A lysine at the end of a glycine-rich, phosphate-binding loop marked the site on the target, shikimate kinase from Bacillota.

The target sequence was: MNLILCGMMGAGKTTIGIKIAELTGRRWYDTDGLIVDKHGKISDIFEYYGEAHFRKLETDIVKDLAKKDGLVISTGGGLVLKKENNEVLQKNGKIVFLRATLDTLSKRLKVDGERPLLQTSTESIRDRLARLLAERSPIYEHVADYIVDVDGKTPEEIAKEIVQLTNNVCGFEG

The starting design, a minibinder of 66 residues, was: SEERRRRIAEISERYFVMFLEMQEYELNRHGLSAYAEGGEEEIEAIREELAEKLNRARERELAALQ

The two are predicted to dock like this:
């Protein structure tokens, strides 16, 4: 049984995924990292081939990972928004939504200030993040097998909570 | 035109979302974490480098609209 972490950017998917792998002795993969290793910089992929091509590469990685068992998989924020990816992953995996408030995400992403690249409109970066969160949250909640709130908790606390919640399907043994 | 302005906004929003999505990955591959205190100068430098790369990619895509 694979364990898949999803959620907004800034929720801690990578950090918590690594901690779970450390606690369980399981192999860990990051889908964005695998795309970079195999295909090069994600920014170049978007620029030269477009978003649709990047989403195809995500699906290819998902299909490859789903052939394996006993993994901890940290996913890019948009990956589980595509139904095909969720169906493939859930055949032999459980999805954990790392749920965070706007305040938690804003602090971790450090977007409460202005940045020239990010300011392509008069809307504040925090307001753009809030809109993205409102768009994505219902989807994450719908696809997840487990929801874990991350606010006010350390990565270790969250990782231990996830291991305890999923032990009956993943079979972690001390 | 209105369609051109809409396309510019769509492209710019995609790069904003990618900037947010890639930050955690980029920090972790440098041995840093936004969870932990410390490393604020290094974290900001990595974020700025990522933002510069994505802005160049965005500008290139916008130029191709012409």
């Amino acid at each position: 049984m694979n364990l898949i972490l999803c959620g907004m950017m800034g929720a801690g998917k990578t950090t918590i995924g690594i901690k779970i792998a450390e606690l369980t002795g399981r192999r860990w993969y990051d889908t964005d990292g695998l795309i970079v290793d195999k295909h090069g910089k994600i920014s170049d992929i978007f620029e030269y081939y477009g978003e649709a091509h990047f989403r195809k590469l995500e699906t290819d990685i998902v299909k490859d990972l789903a052939k394996k068992d006993g993994l901890v998989i940290s996913t890019g924020g948009g990956l589980v928004l595509k139904k095909e990816n969720n169906e493939v992953l859930q055949k032999n995996g459980k999805i954990v939504f790392l749920r965070a408030t706007l305040d938690t995400l804003s602090k971790r992403l450090k977007v409460d200030g202005e940045r020239p690249l990010l300011q392509t409109s008069t809307e504040s970066i925090r307001d753009r993040l809030a809109r993205l969160l409102a768009e994505r949250s219902p989807i994450y909640e719908h696809v997840a097998d487990y929801i874990v709130d991350v606010d006010g908790k350390t990565p270790e606390e969250i990782a231990k909570e996830i291991v305890q919640l999923t032990n009956n399907v993943c079979g972690f043994e001390g | 035109s209105e369609e051109r302005r809409r396309r510019i906004a769509e492209i710019s929003e995609r790069y904003f979302v990618m900037f947010l999505e890639m930050q955690e990955y980029e920090l972790n591959r440098h041995g840093l974490s936004a969870y932990a205190e410390g490393g604020e100068e290094e974290i900001e430098a990595i974020r700025e480098e990522l933002a510069e790369k994505l802005n160049r990619a965005r500008e290139r895509e916008l130029a191709a609209l012409q």

All structures and shifts in binding described here were computed, and none was measured. The binder met the target with two helices and their connecting loop. Its first helix reached that lysine, target K13, while its second ran past target K110, L117 and E47. Each candidate was made from the parent, meaning the best design up to that point.

With F16V and A51T in place, predicted binding stayed level. In the first helix, valine kept target R128 but traded I125 for L117 and L118. In the second, threonine lost the alanine's packing on target L117. Neither change was kept, since a tie left the parent standing.

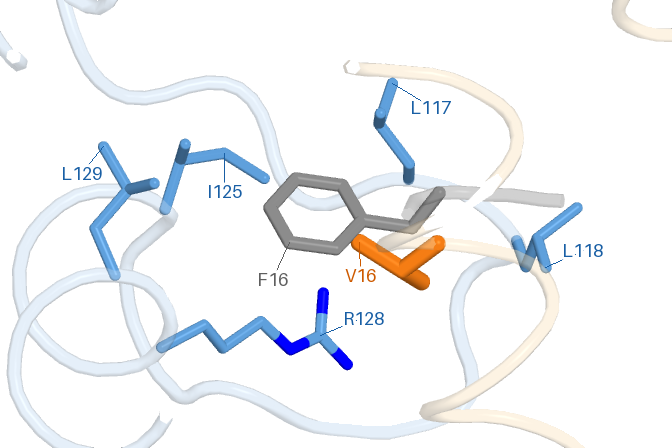
F16V is shown with the old side chain in gray, the new one in orange, and target L117, L118, I125 and R128 in blue. These views use one predicted model apiece and draw its polar contacts as dashes; the discussion ignores those that don't recur across predictions.

As for F16Y and R47K, the binder was predicted to bind about as well as before. Tyrosine preserved the ring's packing on target I125 and R128 and added L118. Lysine, in the second helix, kept the arginine's hydrogen bond to the target L109 backbone but no longer rested on K110.

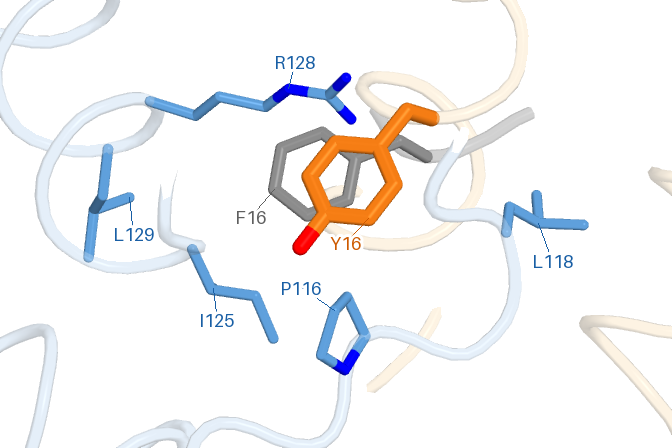
F16Y is shown beside target L118, I125 and R128.

Under R47E and R60W, the modelled interface became neither stronger nor weaker. Glutamate left target L109 and K110 for a salt bridge with R115. Farther along the second helix, tryptophan gave up the arginine's bonds to target E47 and Y48. Gain and loss may have cancelled.

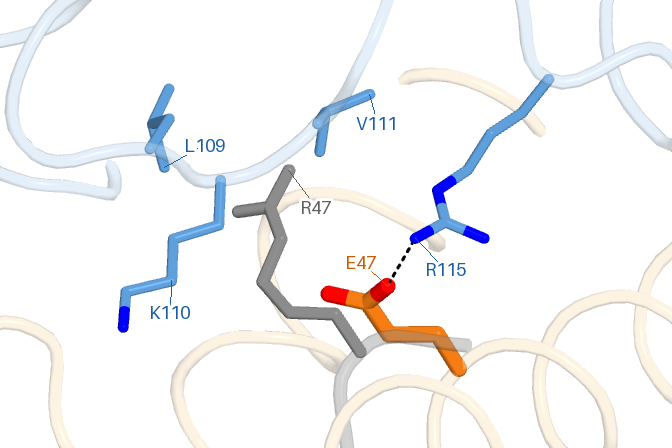
R47E is shown near target L109, K110 and R115.

Relative to the parent, R14N gave an equivalent predicted binder. This first-helix arginine had lain against target E51 and formed a salt bridge with it. Asparagine offered a neutral hydrogen bond instead, which apparently sufficed.

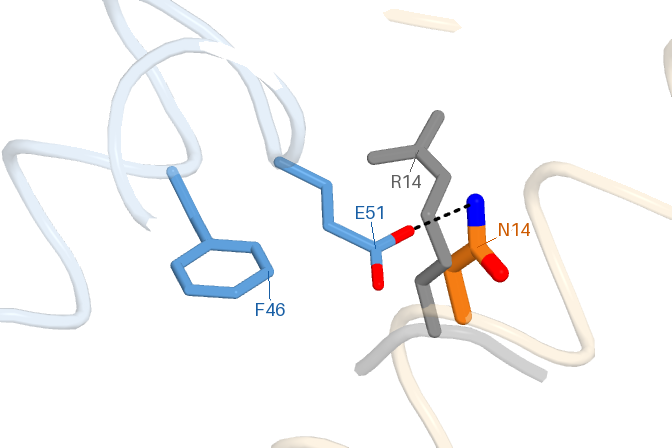
R14N is shown with target F46 and E51.

With Y15E and Y35W in place, computed binding held steady. Glutamate lost the tyrosine's contact with target F46. In the binder's loop, tryptophan stayed against target G12, R108 and P155 and reached the nonpolar I16 and I158, but forfeited hydrogen bonds to R108 and the A11 backbone.

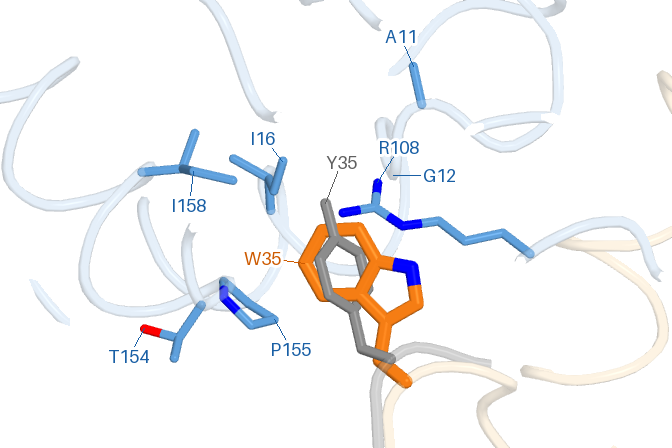
Y35W is shown among target G12, I16, R108, P155 and I158.

As for E44D, expected binding ended up much the same. This second-helix glutamate had only grazed target R115, so little was lost when the shorter aspartate found no lasting partner.

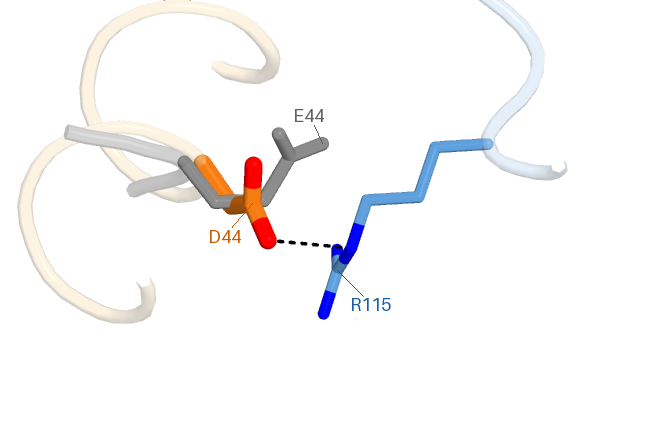
E44D is shown near target R115.

Under R47A, the predicted interface became far stronger. Alanine surrendered the arginine's hold on target K110 and the L109 backbone, and merely brushed R115. Binder Q23, however, now lay against target K110 and hydrogen-bonded to its backbone. Because the lysine and glutamate candidates had only tied, a long, charged side chain here may have hindered a neighbor's fit. This candidate became the parent.

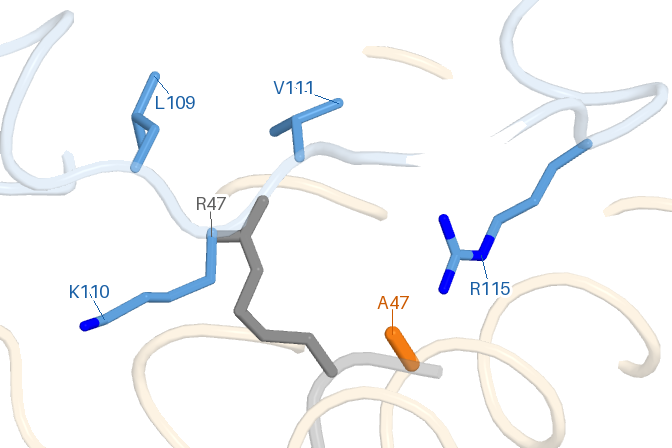
R47A is shown with target L109, K110, V111 and R115.

Relative to that parent, M22A made a better predicted binder. Methionine in the first helix had pressed on target I42, whereas alanine only skimmed I42 and F46, and binder R14 and M18 settled against target E51. Removing bulk plausibly let the helix sit more comfortably. The change was carried forward alongside R47A.

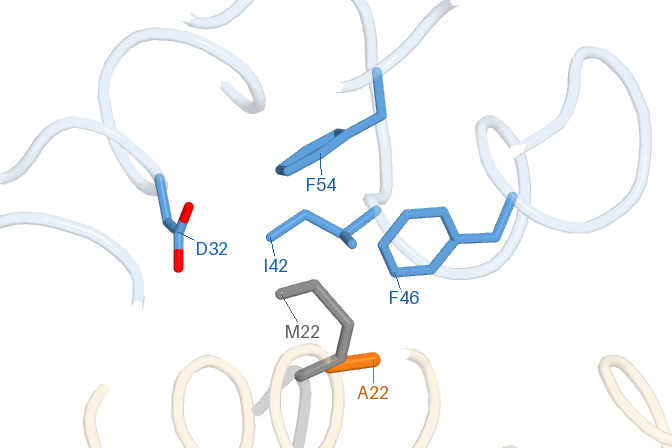
M22A is shown facing target I42, F46 and F54.

With R4L in place, modelled binding stayed level. Neither side chain, near the start of the first helix, made lasting contact with the target.

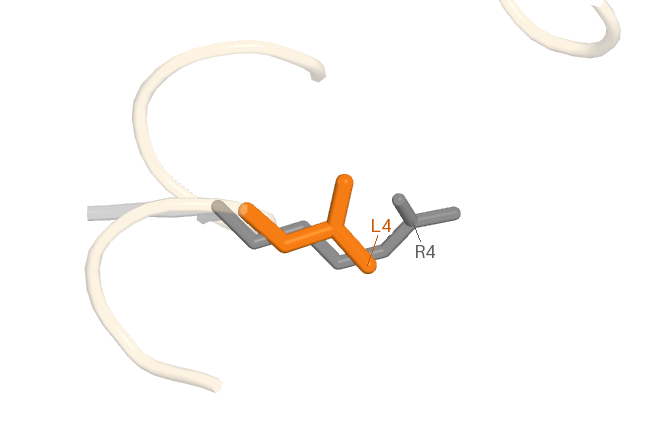
R4L is shown with no target residue close enough to draw.

As for Y15V and A22F, the binder was predicted to bind worse. Valine touched target F46, which the tyrosine no longer held in this parent, and phenylalanine spread across target I42, F46 and F54. More contact thus did not mean a better fit. Crowding at position 22 would agree with alanine's advantage over methionine, although the paired changes could not be separated.

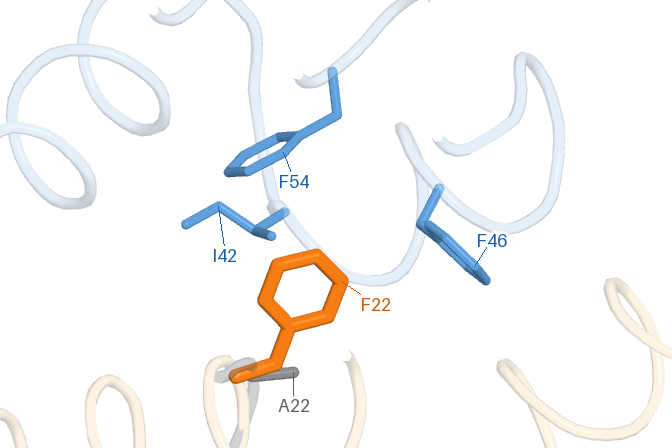
A22F is shown against target I42, F46 and F54.

Under F16W, the computed interface was about as strong as before. The larger ring remained on target R128 and exchanged I125 for L129, one nonpolar partner for another.

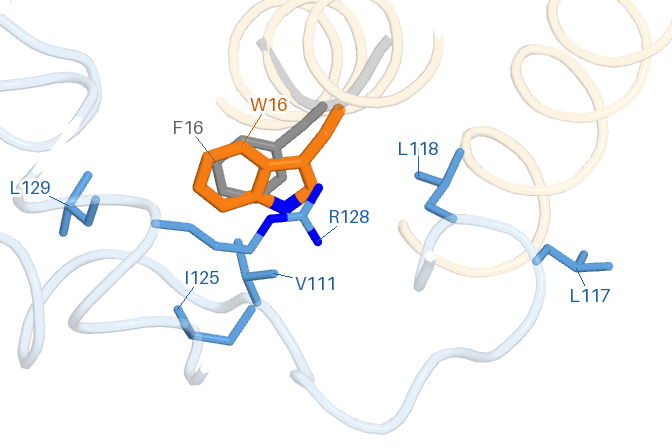
F16W is shown beside target I125, R128 and L129.

Relative to the parent, E24D yielded a binder of similar predicted strength. Aspartate, in the first helix, kept the contact with target M9 and the hydrogen bond to the G10 backbone, but lost the salt bridge with K13. The backbone amides of such loops welcome negative groups, which may explain why either acid served.

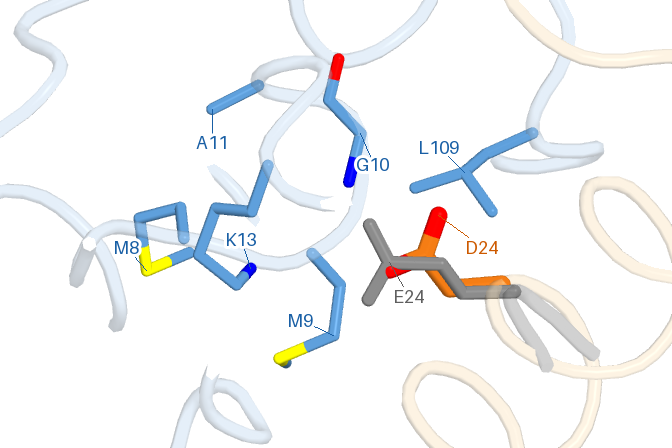
E24D is shown with target M9, G10 and K13.

With R14K and K53Y in place, predicted binding fell. Lysine at position 14 scarcely reached target E51, where arginine had rested. In the second helix, tyrosine stayed on target S43 and E47 and hydrogen-bonded to D44 and E47, but the salt bridge with D44 was gone. Either change could have loosened the hold on this acidic stretch.

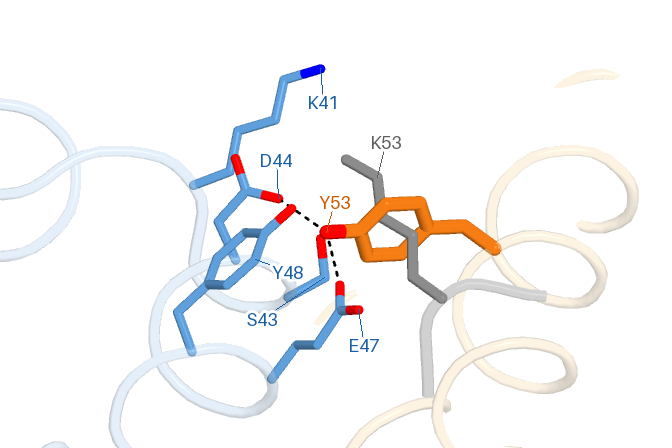
K53Y is shown among target K41, S43, D44 and E47.

As for I43D, the binder ended up with weaker expected binding. Both side chains, in the second helix, lay against target K110, yet aspartate formed no salt bridge with it. A lysine has a long hydrocarbon stem, which probably suited isoleucine better than a charged group that prefers water.

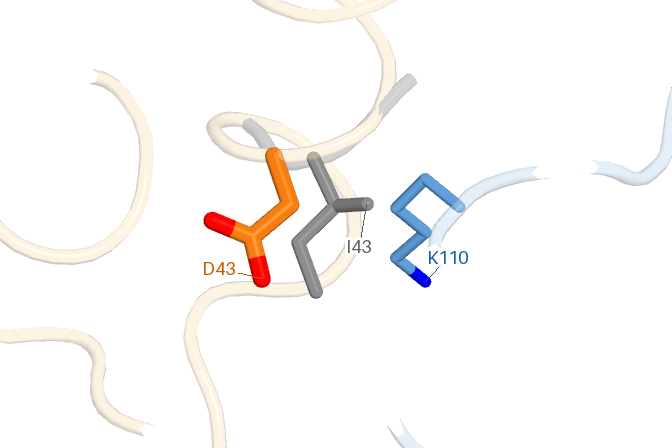
I43D is shown next to target K110.

Under Y35I, the modelled interface neither strengthened nor weakened. The loop tyrosine had lain on target T15, R108 and P155 and hydrogen-bonded to R108, while isoleucine instead bonded through its backbone to target K110. The contacts did not explain why so large a rearrangement cost so little.

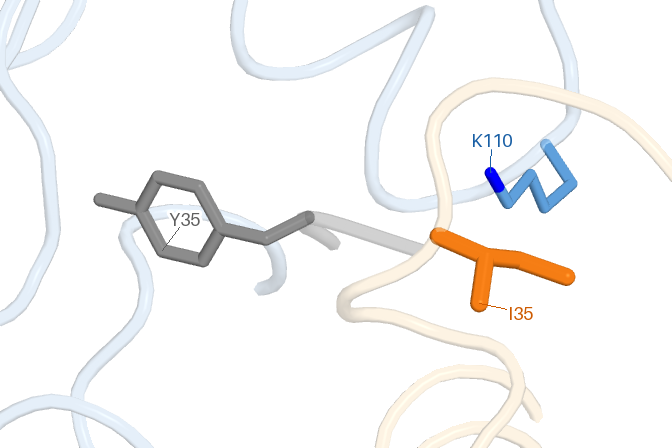
Y35I is shown near target K110, with the old binder laid onto the new pose.

Relative to the parent, Y25S and L50I made a far better predicted binder. Tyrosine in the first helix had covered target D32, G33, V36 and I42, of which serine retained only I42. In the second helix, isoleucine settled on target S43, which leucine had hardly reached. Binder A22 also met target S43, and binder E26 met target K41. The pair may have allowed a closer approach, though neither change was tested alone. Both were carried forward.

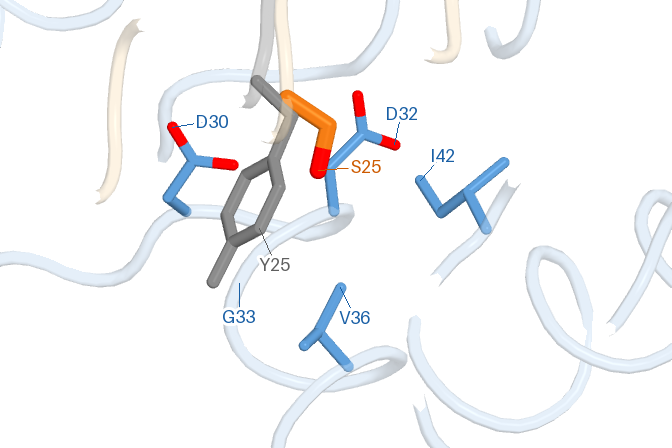
Y25S is shown with target D32, G33, V36 and I42.

With E44H in place, computed binding stayed level. In this parent the glutamate formed a salt bridge with target R115. Histidine replaced it with side-chain and backbone hydrogen bonds to the same arginine, apparently an even trade.

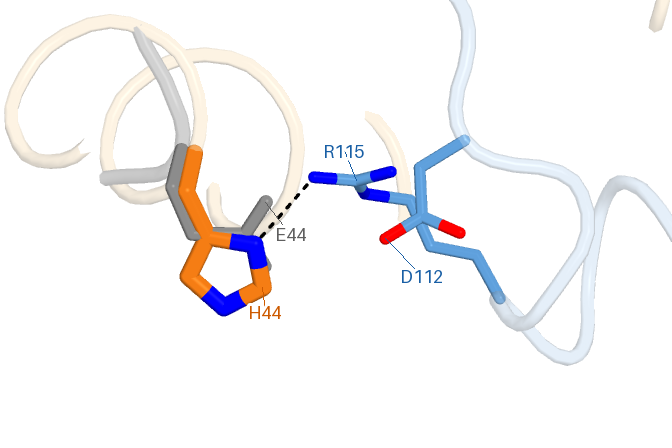
E44H is shown near target D112 and R115.

As for M18L, the binder was predicted to bind about as well as its parent. Leucine, nonpolar and similar in size, preserved this first-helix methionine's contacts with target F46 and E51.

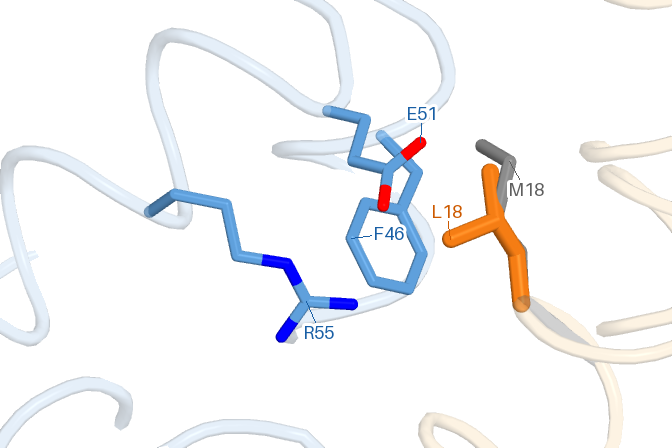
M18L is shown beside target F46, E51 and R55.

The best design overall carried M22A, Y25S, R47A and L50I. It was predicted to bind far better than the start, through a confidently modelled interface.

Its sequence was: SEERRRRIAEISERYFVMFLEAQESELNRHGLSAYAEGGEEEIEAIAEEIAEKLNRARERELAALQ

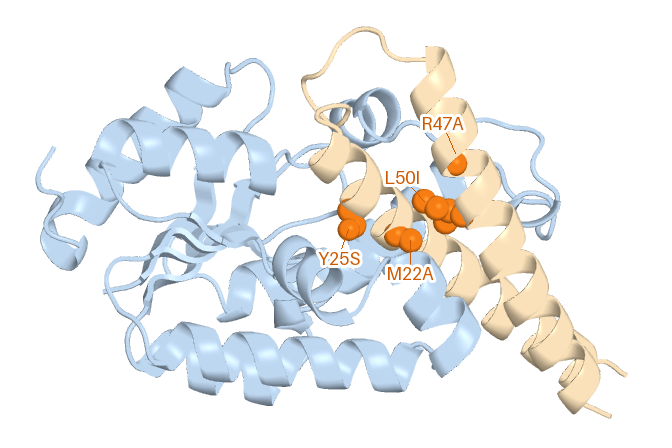
The whole final complex is shown with the target in pale blue, the binder in pale orange, and side chains that differ from the start as orange spheres.

The predictions favored a first helix with a nonpolar face: binder F16, V17, F19 and L20 lay on target M9, V111, L117, L118, I125 and L132, and binder M18 lay on target F46. An acid at binder position 24 engaged the glycine-rich loop. Complementary charges surrounded this core, pairing binder E13 with target R128 and R131, binder E21 with target R55, binder R14 with target E51, and binder K53 with target D44. Several of these positions were never varied, so their roles rested on the modelled contacts alone. Binder positions 16 and 35 accepted both aromatic and branched nonpolar side chains, and position 44 tolerated either acid or histidine.

Above all, the predictions favored small side chains where the fit appeared tight: alanine at binder positions 22 and 47, and serine at 25 together with isoleucine at 50. They disfavored aspartate in place of the nonpolar binder I43, phenylalanine at 22 combined with valine at 15, and the joint replacement of binder R14 and K53 by lysine and tyrosine. Every predicted gain involved trimming a large side chain, even though that side chain had been touching the target.